Nanobody variants against a RelE/ParE family toxin

The target is a RelE/ParE family toxin of a type II toxin-antitoxin system from an unclassified Aquirufa, possibly a single domain of the protein.

Target sequence: MTCYKIHSAPLVYAELNGSVLWYNRQAAQLGGHFLKQISNSIGLISQFPHVTYIRYSPQIRCCIISHFPYMIHYQVDEGKQAIYIIAILHMRRKGSER

Starting nanobody, numbered sequentially along the chain: EVQLQASGGGLVQAGGSLRLSCAASRSDLIIFKEGWYRQAPGKQRELVASIRMGNMTDYPDSVKGRFAISRDNAENTVYLQMNSLKPEDTAVYYCNTLLLGGREFWGQGTQVTVSS

All structures and effects described here are computed predictions, and real binding may differ.

Round 1. The swap F32E, in the nanobody's CDR1, is predicted to boost binding greatly. With Phe32, the nanobody has no reliable placement on the target. With Glu32 it acquires one, although the glutamate only grazes the target's helical Ser39. So light a contact does not explain the gain. The variant becomes the parent sequence, on which further swaps are made.

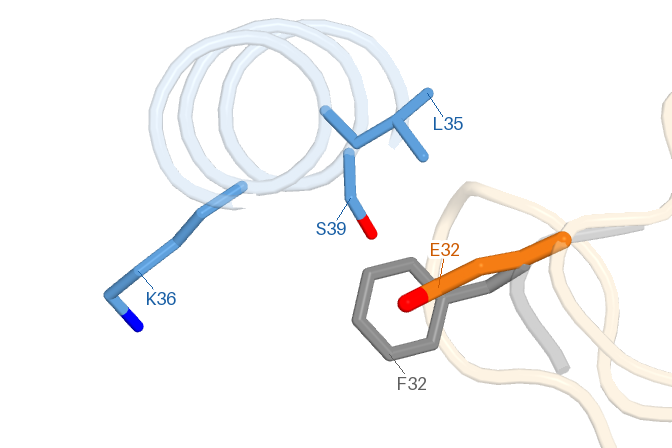
F32E, with the old side chain in gray, the new one in orange and target residues Leu35, Lys36 and Ser39 in blue. Each close-up shows one of several predicted models, with close polar atoms joined by dashes; a bond that most other predictions lack is treated as absent in the text.

Round 2. N55D, in CDR2, leaves predicted binding essentially unchanged. Asn55 brushes the target's Asn17, and the similarly sized but negatively charged Asp55 brushes Asn17 and Leu21. Neither engages this helix firmly, which may be why the charge matters little. The parent sequence is kept.

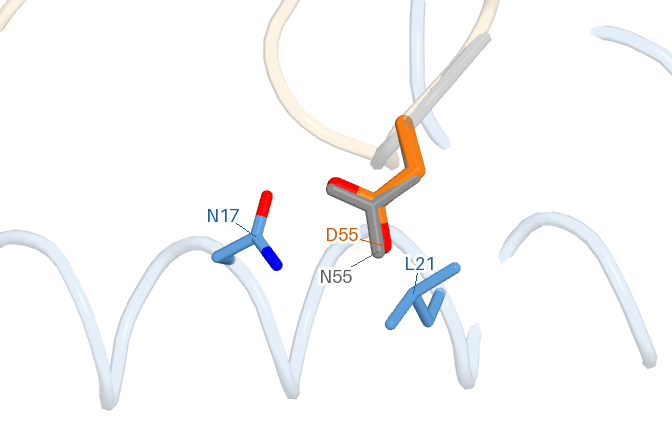
N55D beside target residues Asn17 and Leu21.

Round 3. With I30L, in CDR1, the prediction is a clear boost in binding. Ile30 rests against the target's Ser8 and Val12, while Leu30 keeps both and also reaches Tyr13. Leucine branches farther from the backbone, which may help it meet the aromatic ring. Nearby, the nanobody's Arg26 settles against target Lys5, and its Asp28 loses a backbone hydrogen bond to target Ser8. Leu30 joins the parent sequence.

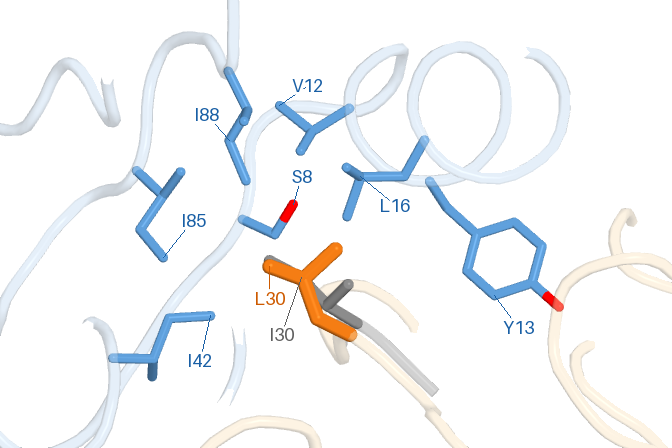
I30L among target residues including Ser8, Val12, Tyr13 and Leu16.

Round 4. The CDR1 swap K33R is expected to make no real difference to binding. Neither lysine nor arginine stays in contact with the target here, and the positive charge is preserved. The parent sequence retains Lys33.

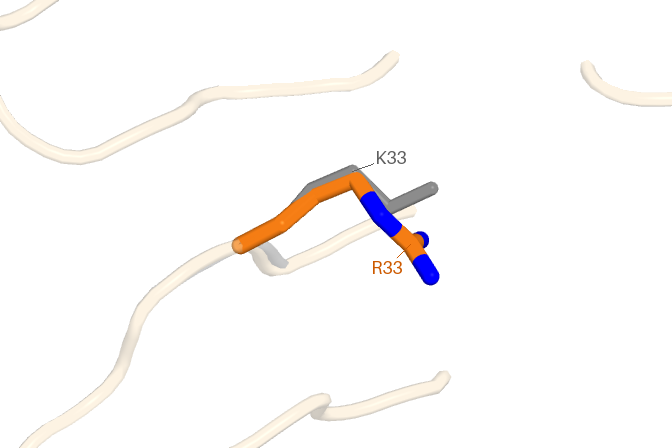
K33R, with no target residue close enough to be drawn.

Round 5. Together, K33R, N55D and the CDR3 swap R103Q hold predicted binding about level. Positions 33 and 103 make no lasting target contact before or after, and Asp55 again just skims the target's Asn17 and Leu21. All three appear peripheral in this background, and none is carried forward.

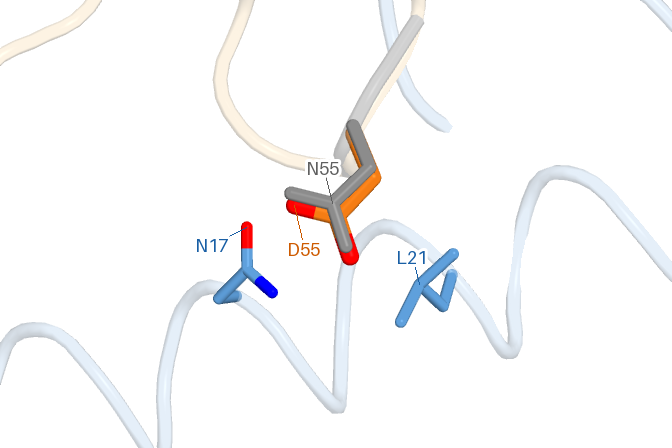
N55D, one of this round's swaps, near target residues Asn17 and Leu21.

Round 6. G54W, in CDR2, is predicted to diminish binding sharply. Gly54 forms a hydrogen bond from its backbone to the target's Asn17, whereas the tryptophan variant cannot be placed with confidence. A backbone this close to the target helix probably leaves no room for an indole ring, and the loop may also need glycine's flexibility. Gly54 stays.

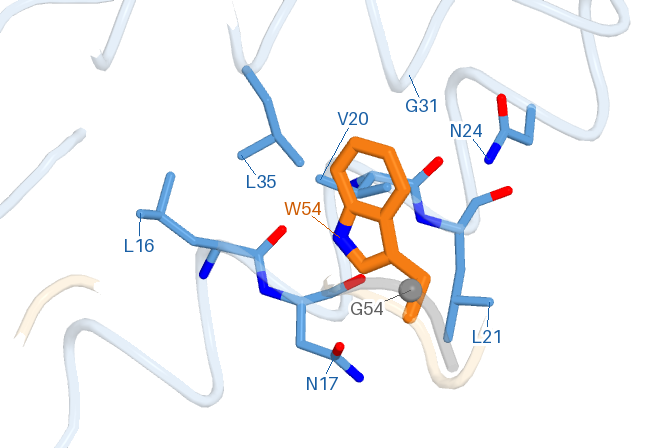
G54W laid onto the parent's pose, with target residues including Leu16, Asn17, Val20 and Leu21.

Round 7. N55D and M56R in CDR2, combined with L100Y in CDR3, are predicted to boost binding clearly. Asp55 now accepts a hydrogen bond from the target's Asn17, which Asn55 only brushed. Arg56 gives up the faint contacts of Met56 with target Val20 and Asn24. Tyr100 lies against target Ser39 and Ile42, as Leu100 did, but no longer meets Leu35.

Contacts also shift elsewhere. The nanobody's Asp28 gains a backbone hydrogen bond to target His7, and framework Arg71 comes against target Tyr13. The nanobody's Arg103 takes over from Arg26 at target Lys5, while Arg26 also loses its hydrogen bond to the backbone of target Ile6, and Leu30 leaves target Ser8. No single swap can take the credit, and N55D was neutral in earlier rounds. All three enter the parent sequence.

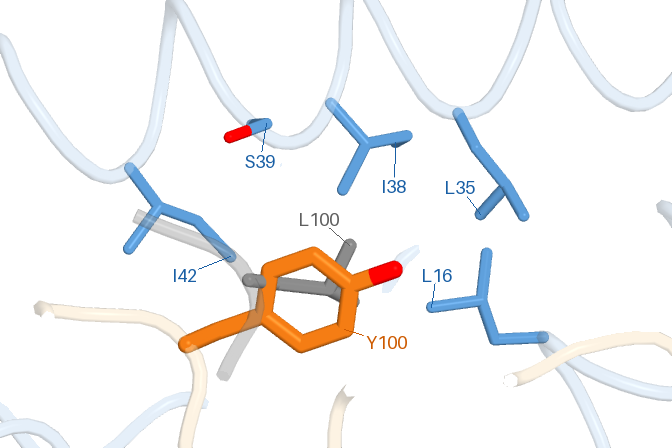
L100Y, one of this round's swaps, with target residues including Leu35, Ser39 and Ile42.

Round 8. Modelled binding is greatly diminished by S27R, in CDR1. Ser27 lightly touches the target's Ser8 and Pro10, and with Arg27 no dependable complex emerges. Those slight contacts hardly account for the loss, but a much larger side chain may disturb the loop that presents the nanobody's Asp28 to the target. The swap is dropped.

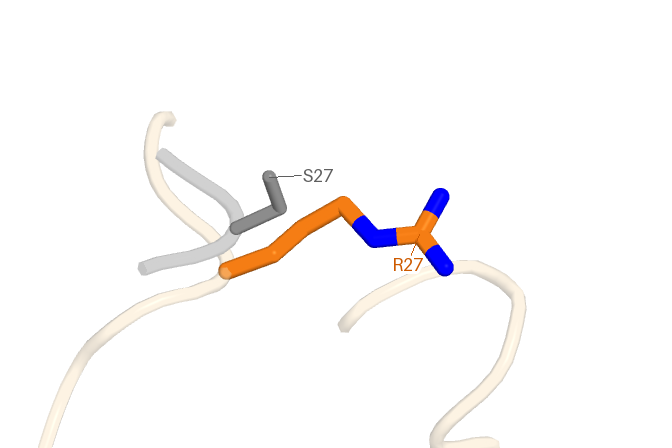
S27R laid onto the parent's pose, with no target residue near enough to be shown.

Round 9. L30I, which restores the original CDR1 residue, is predicted to diminish binding severely. Leu30 sits against the target's Val12 and Tyr13, whereas the Ile30 variant has no well-defined placement. As in round 3, leucine's shape seems to suit this patch better. Isoleucine did allow a defined complex then, so its cost appears to depend on the rest of the sequence. Leu30 is retained.

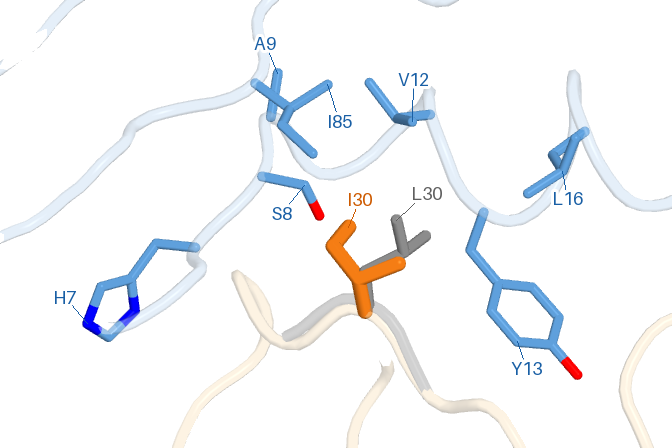
L30I laid onto the parent's pose, with target residues including Ser8, Val12 and Tyr13.

Round 10. For M53L, in CDR2, the computed outcome is much diminished binding. Leu53 contacts the same target residues as Met53: Tyr13, Leu16, Asn17 and Leu35. The losses lie elsewhere, in the hydrogen bonds from the Asp28 backbone to target His7 and from Asp55 to target Asn17, and in the contact of Leu30 with target Val12. Flexible, unbranched methionine may fit this largely hydrophobic site in a way that branched leucine cannot without shifting the nanobody. Met53 remains.

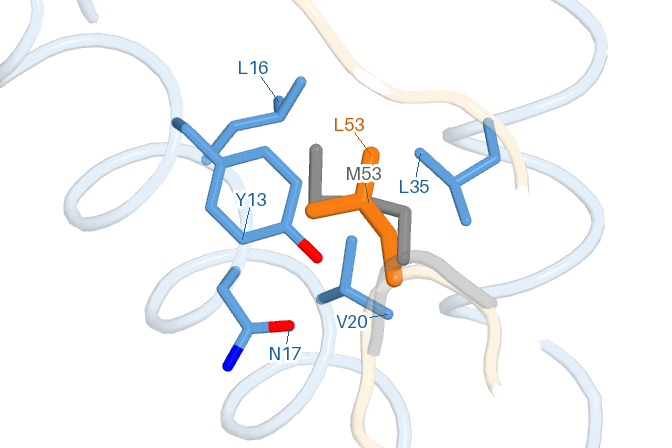
M53L among target residues Tyr13, Leu16, Asn17, Val20 and Leu35.

Round 11. D55E, in CDR2, is expected to diminish binding markedly. Asp55 hydrogen-bonds to the target's Asn17, but with Glu55 the nanobody's position becomes uncertain. The charge is the same, and the shorter asparagine was tolerated earlier, so glutamate's extra length is the likely problem. The parent sequence keeps Asp55.

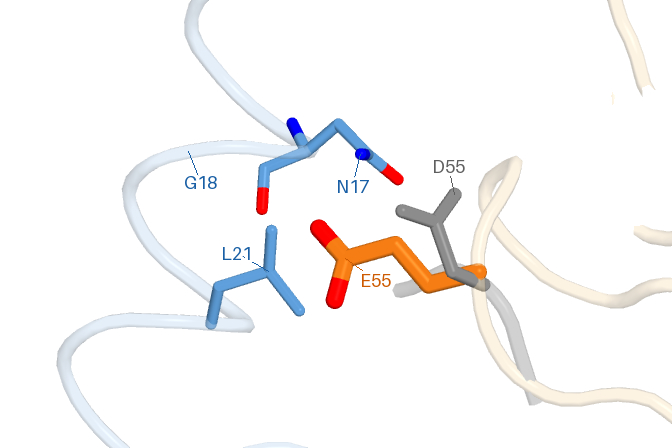
D55E laid onto the parent's pose, near target residues Asn17, Gly18 and Leu21.

Round 12. The CDR3 swap Y100W brings a steep predicted drop in binding. Trp100 keeps tyrosine's contacts with the target's Ser39 and Ile42 and adds Leu35. However, the nanobody's Asp28 loses its backbone hydrogen bond to target His7, and Leu30 parts from target Val12. The larger ring may push CDR1 out of position, so that more local contact gives a poorer overall fit. Tyr100 is kept.

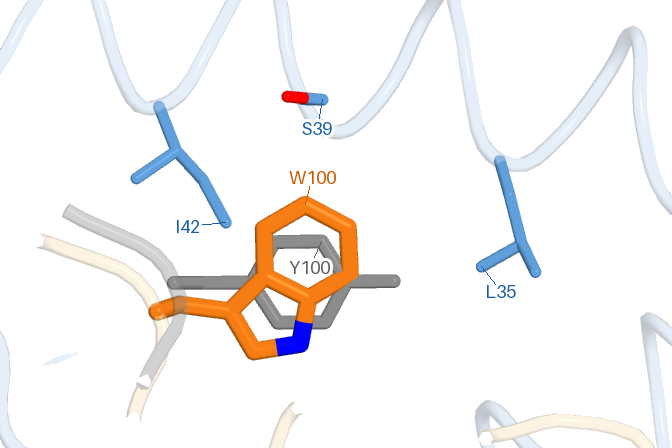
Y100W against target residues Leu35, Ser39 and Ile42.

Round 13. S27I, in CDR1, is predicted to diminish binding greatly. In place of serine's glancing contacts with the target's Ser8 and Pro10, the model yields no convincing arrangement of the two chains. With arginine and isoleucine both faring poorly despite their different chemistry, the loop probably needs a small residue here. Ser27 stays.

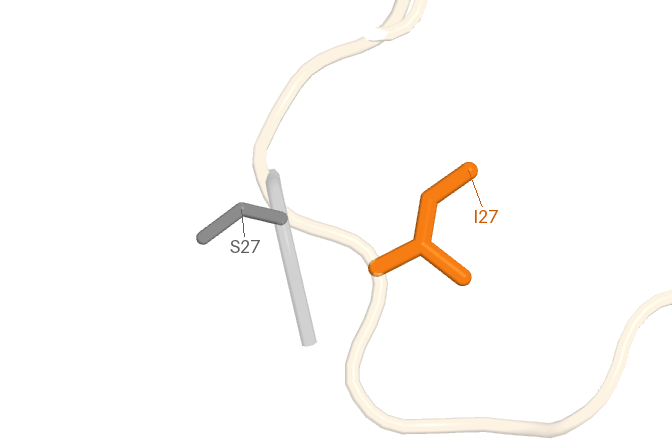
S27I laid onto the parent's pose, with no target residue within drawing range.

Round 14. Predicted binding is about the same after R26Q, in CDR1. Arg26 by now only grazes the target's His7, and Gln26 makes no persistent contact. The Asp28 backbone hydrogen bond to His7 also disappears, suggesting that its loss alone does not explain rounds 10 and 12. The parent sequence is unchanged.

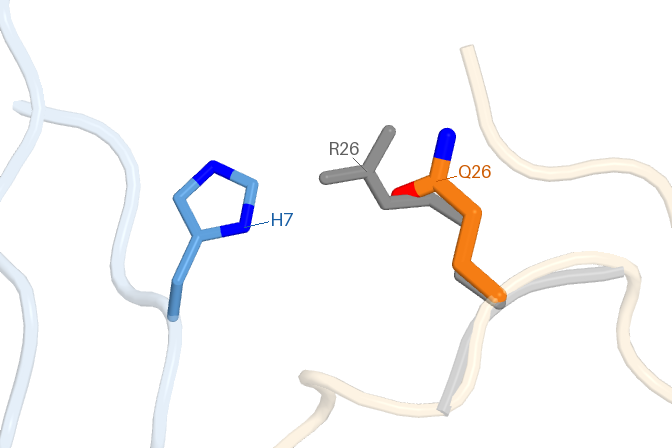
R26Q near target residue His7.

Round 15. R26T in CDR1, G54S in CDR2 and Y100F in CDR3 are jointly predicted to diminish binding sharply. In the parent sequence, Arg26 brushes target His7, the Gly54 backbone bonds to target Asn17, and Tyr100 rests on target Ser39 and Ile42. The variant has no trustworthy placement. Losing the glycine is a plausible cause given round 6, but the threonine or the missing tyrosine hydroxyl could also matter. None of the swaps is adopted.

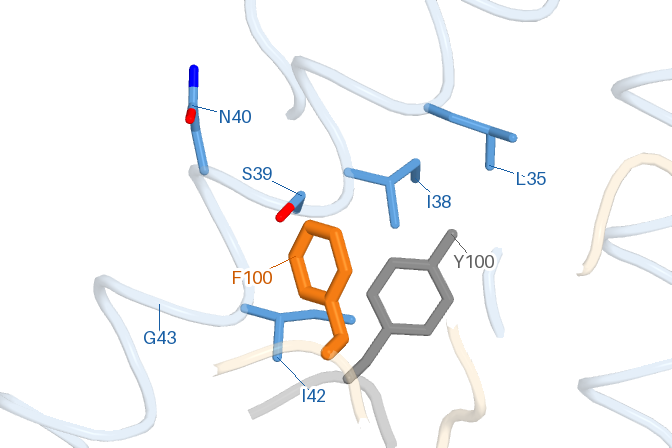
Y100F, one of this round's swaps, laid onto the parent's pose with target residues including Leu35, Ser39 and Ile42.

Round 16. R103H, in CDR3, greatly diminishes modelled binding. Arg103 lies along the target's Lys5 and hydrogen-bonds to the backbone of Ile6, while the His103 variant finds no clear placement. Histidine probably lacks the reach to engage this strand. Glutamine was tolerated in round 5, but Arg103 had not then joined the interface. Arg103 is retained.

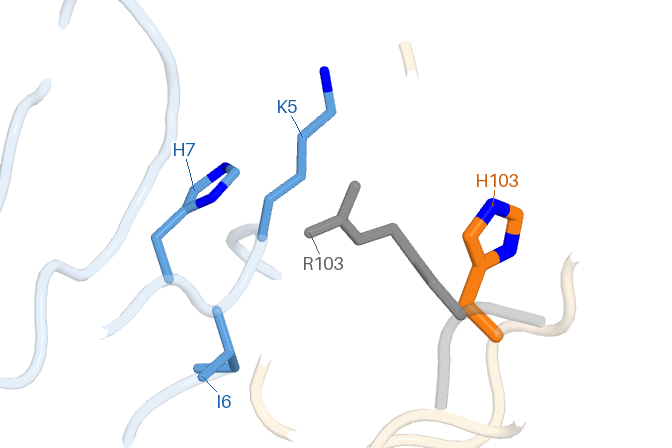
R103H laid onto the parent's pose, with target residues Lys5, Ile6 and His7.

The best design overall is that of round 7, carrying I30L, F32E, N55D, M56R and L100Y. It has a confidently modelled interface and is predicted to bind far better than the starting nanobody.

Final sequence: EVQLQASGGGLVQAGGSLRLSCAASRSDLLIEKEGWYRQAPGKQRELVASIRMGDRTDYPDSVKGRFAISRDNAENTVYLQMNSLKPEDTAVYYCNTLLYGGREFWGQGTQVTVSS

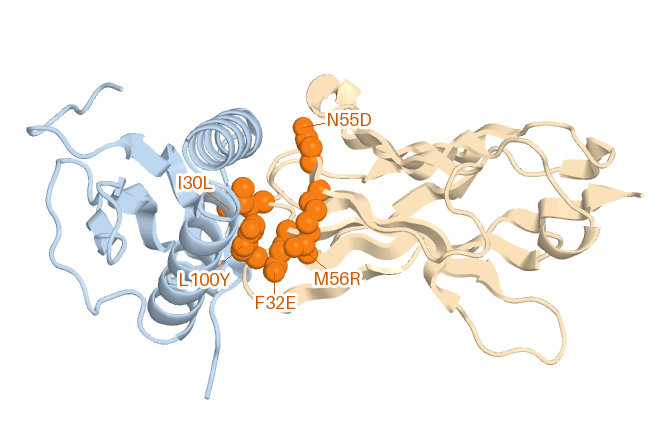
The final complex, with the target in pale blue, the nanobody in pale orange and side chains that differ from the start as orange spheres.

The predictions favor a binder that covers the target's helical surface around Tyr13 with closely fitted hydrophobic side chains. The nanobody's Leu30, Ile31 and Met53, with framework Arg71 and Asn73, gather around Tyr13, and Met53 extends to target Leu16, Asn17 and Leu35. Shape counts, with leucine preferred to isoleucine at 30 and methionine to leucine at 53. At position 100, tyrosine suits target Ser39 and Ile42, whereas tryptophan appears too large.

Polar contacts flank this core. Target Asn17 is best met by the backbone of a glycine at 54 and a short side chain such as aspartate at 55. Along the target's strand, the nanobody's Asp28 hydrogen-bonds to His7 and pairs backbone to backbone with Ser8, while a long arginine at 103 reaches Lys5 and the Ile6 backbone. Glutamate is strongly favored over phenylalanine at 32, for reasons the contacts leave open, and positions 26 and 33 accept at least glutamine and arginine, respectively. The predictions argue against added bulk at 27, 54 and 55, and against assuming that a conservative swap is harmless where the fit is close.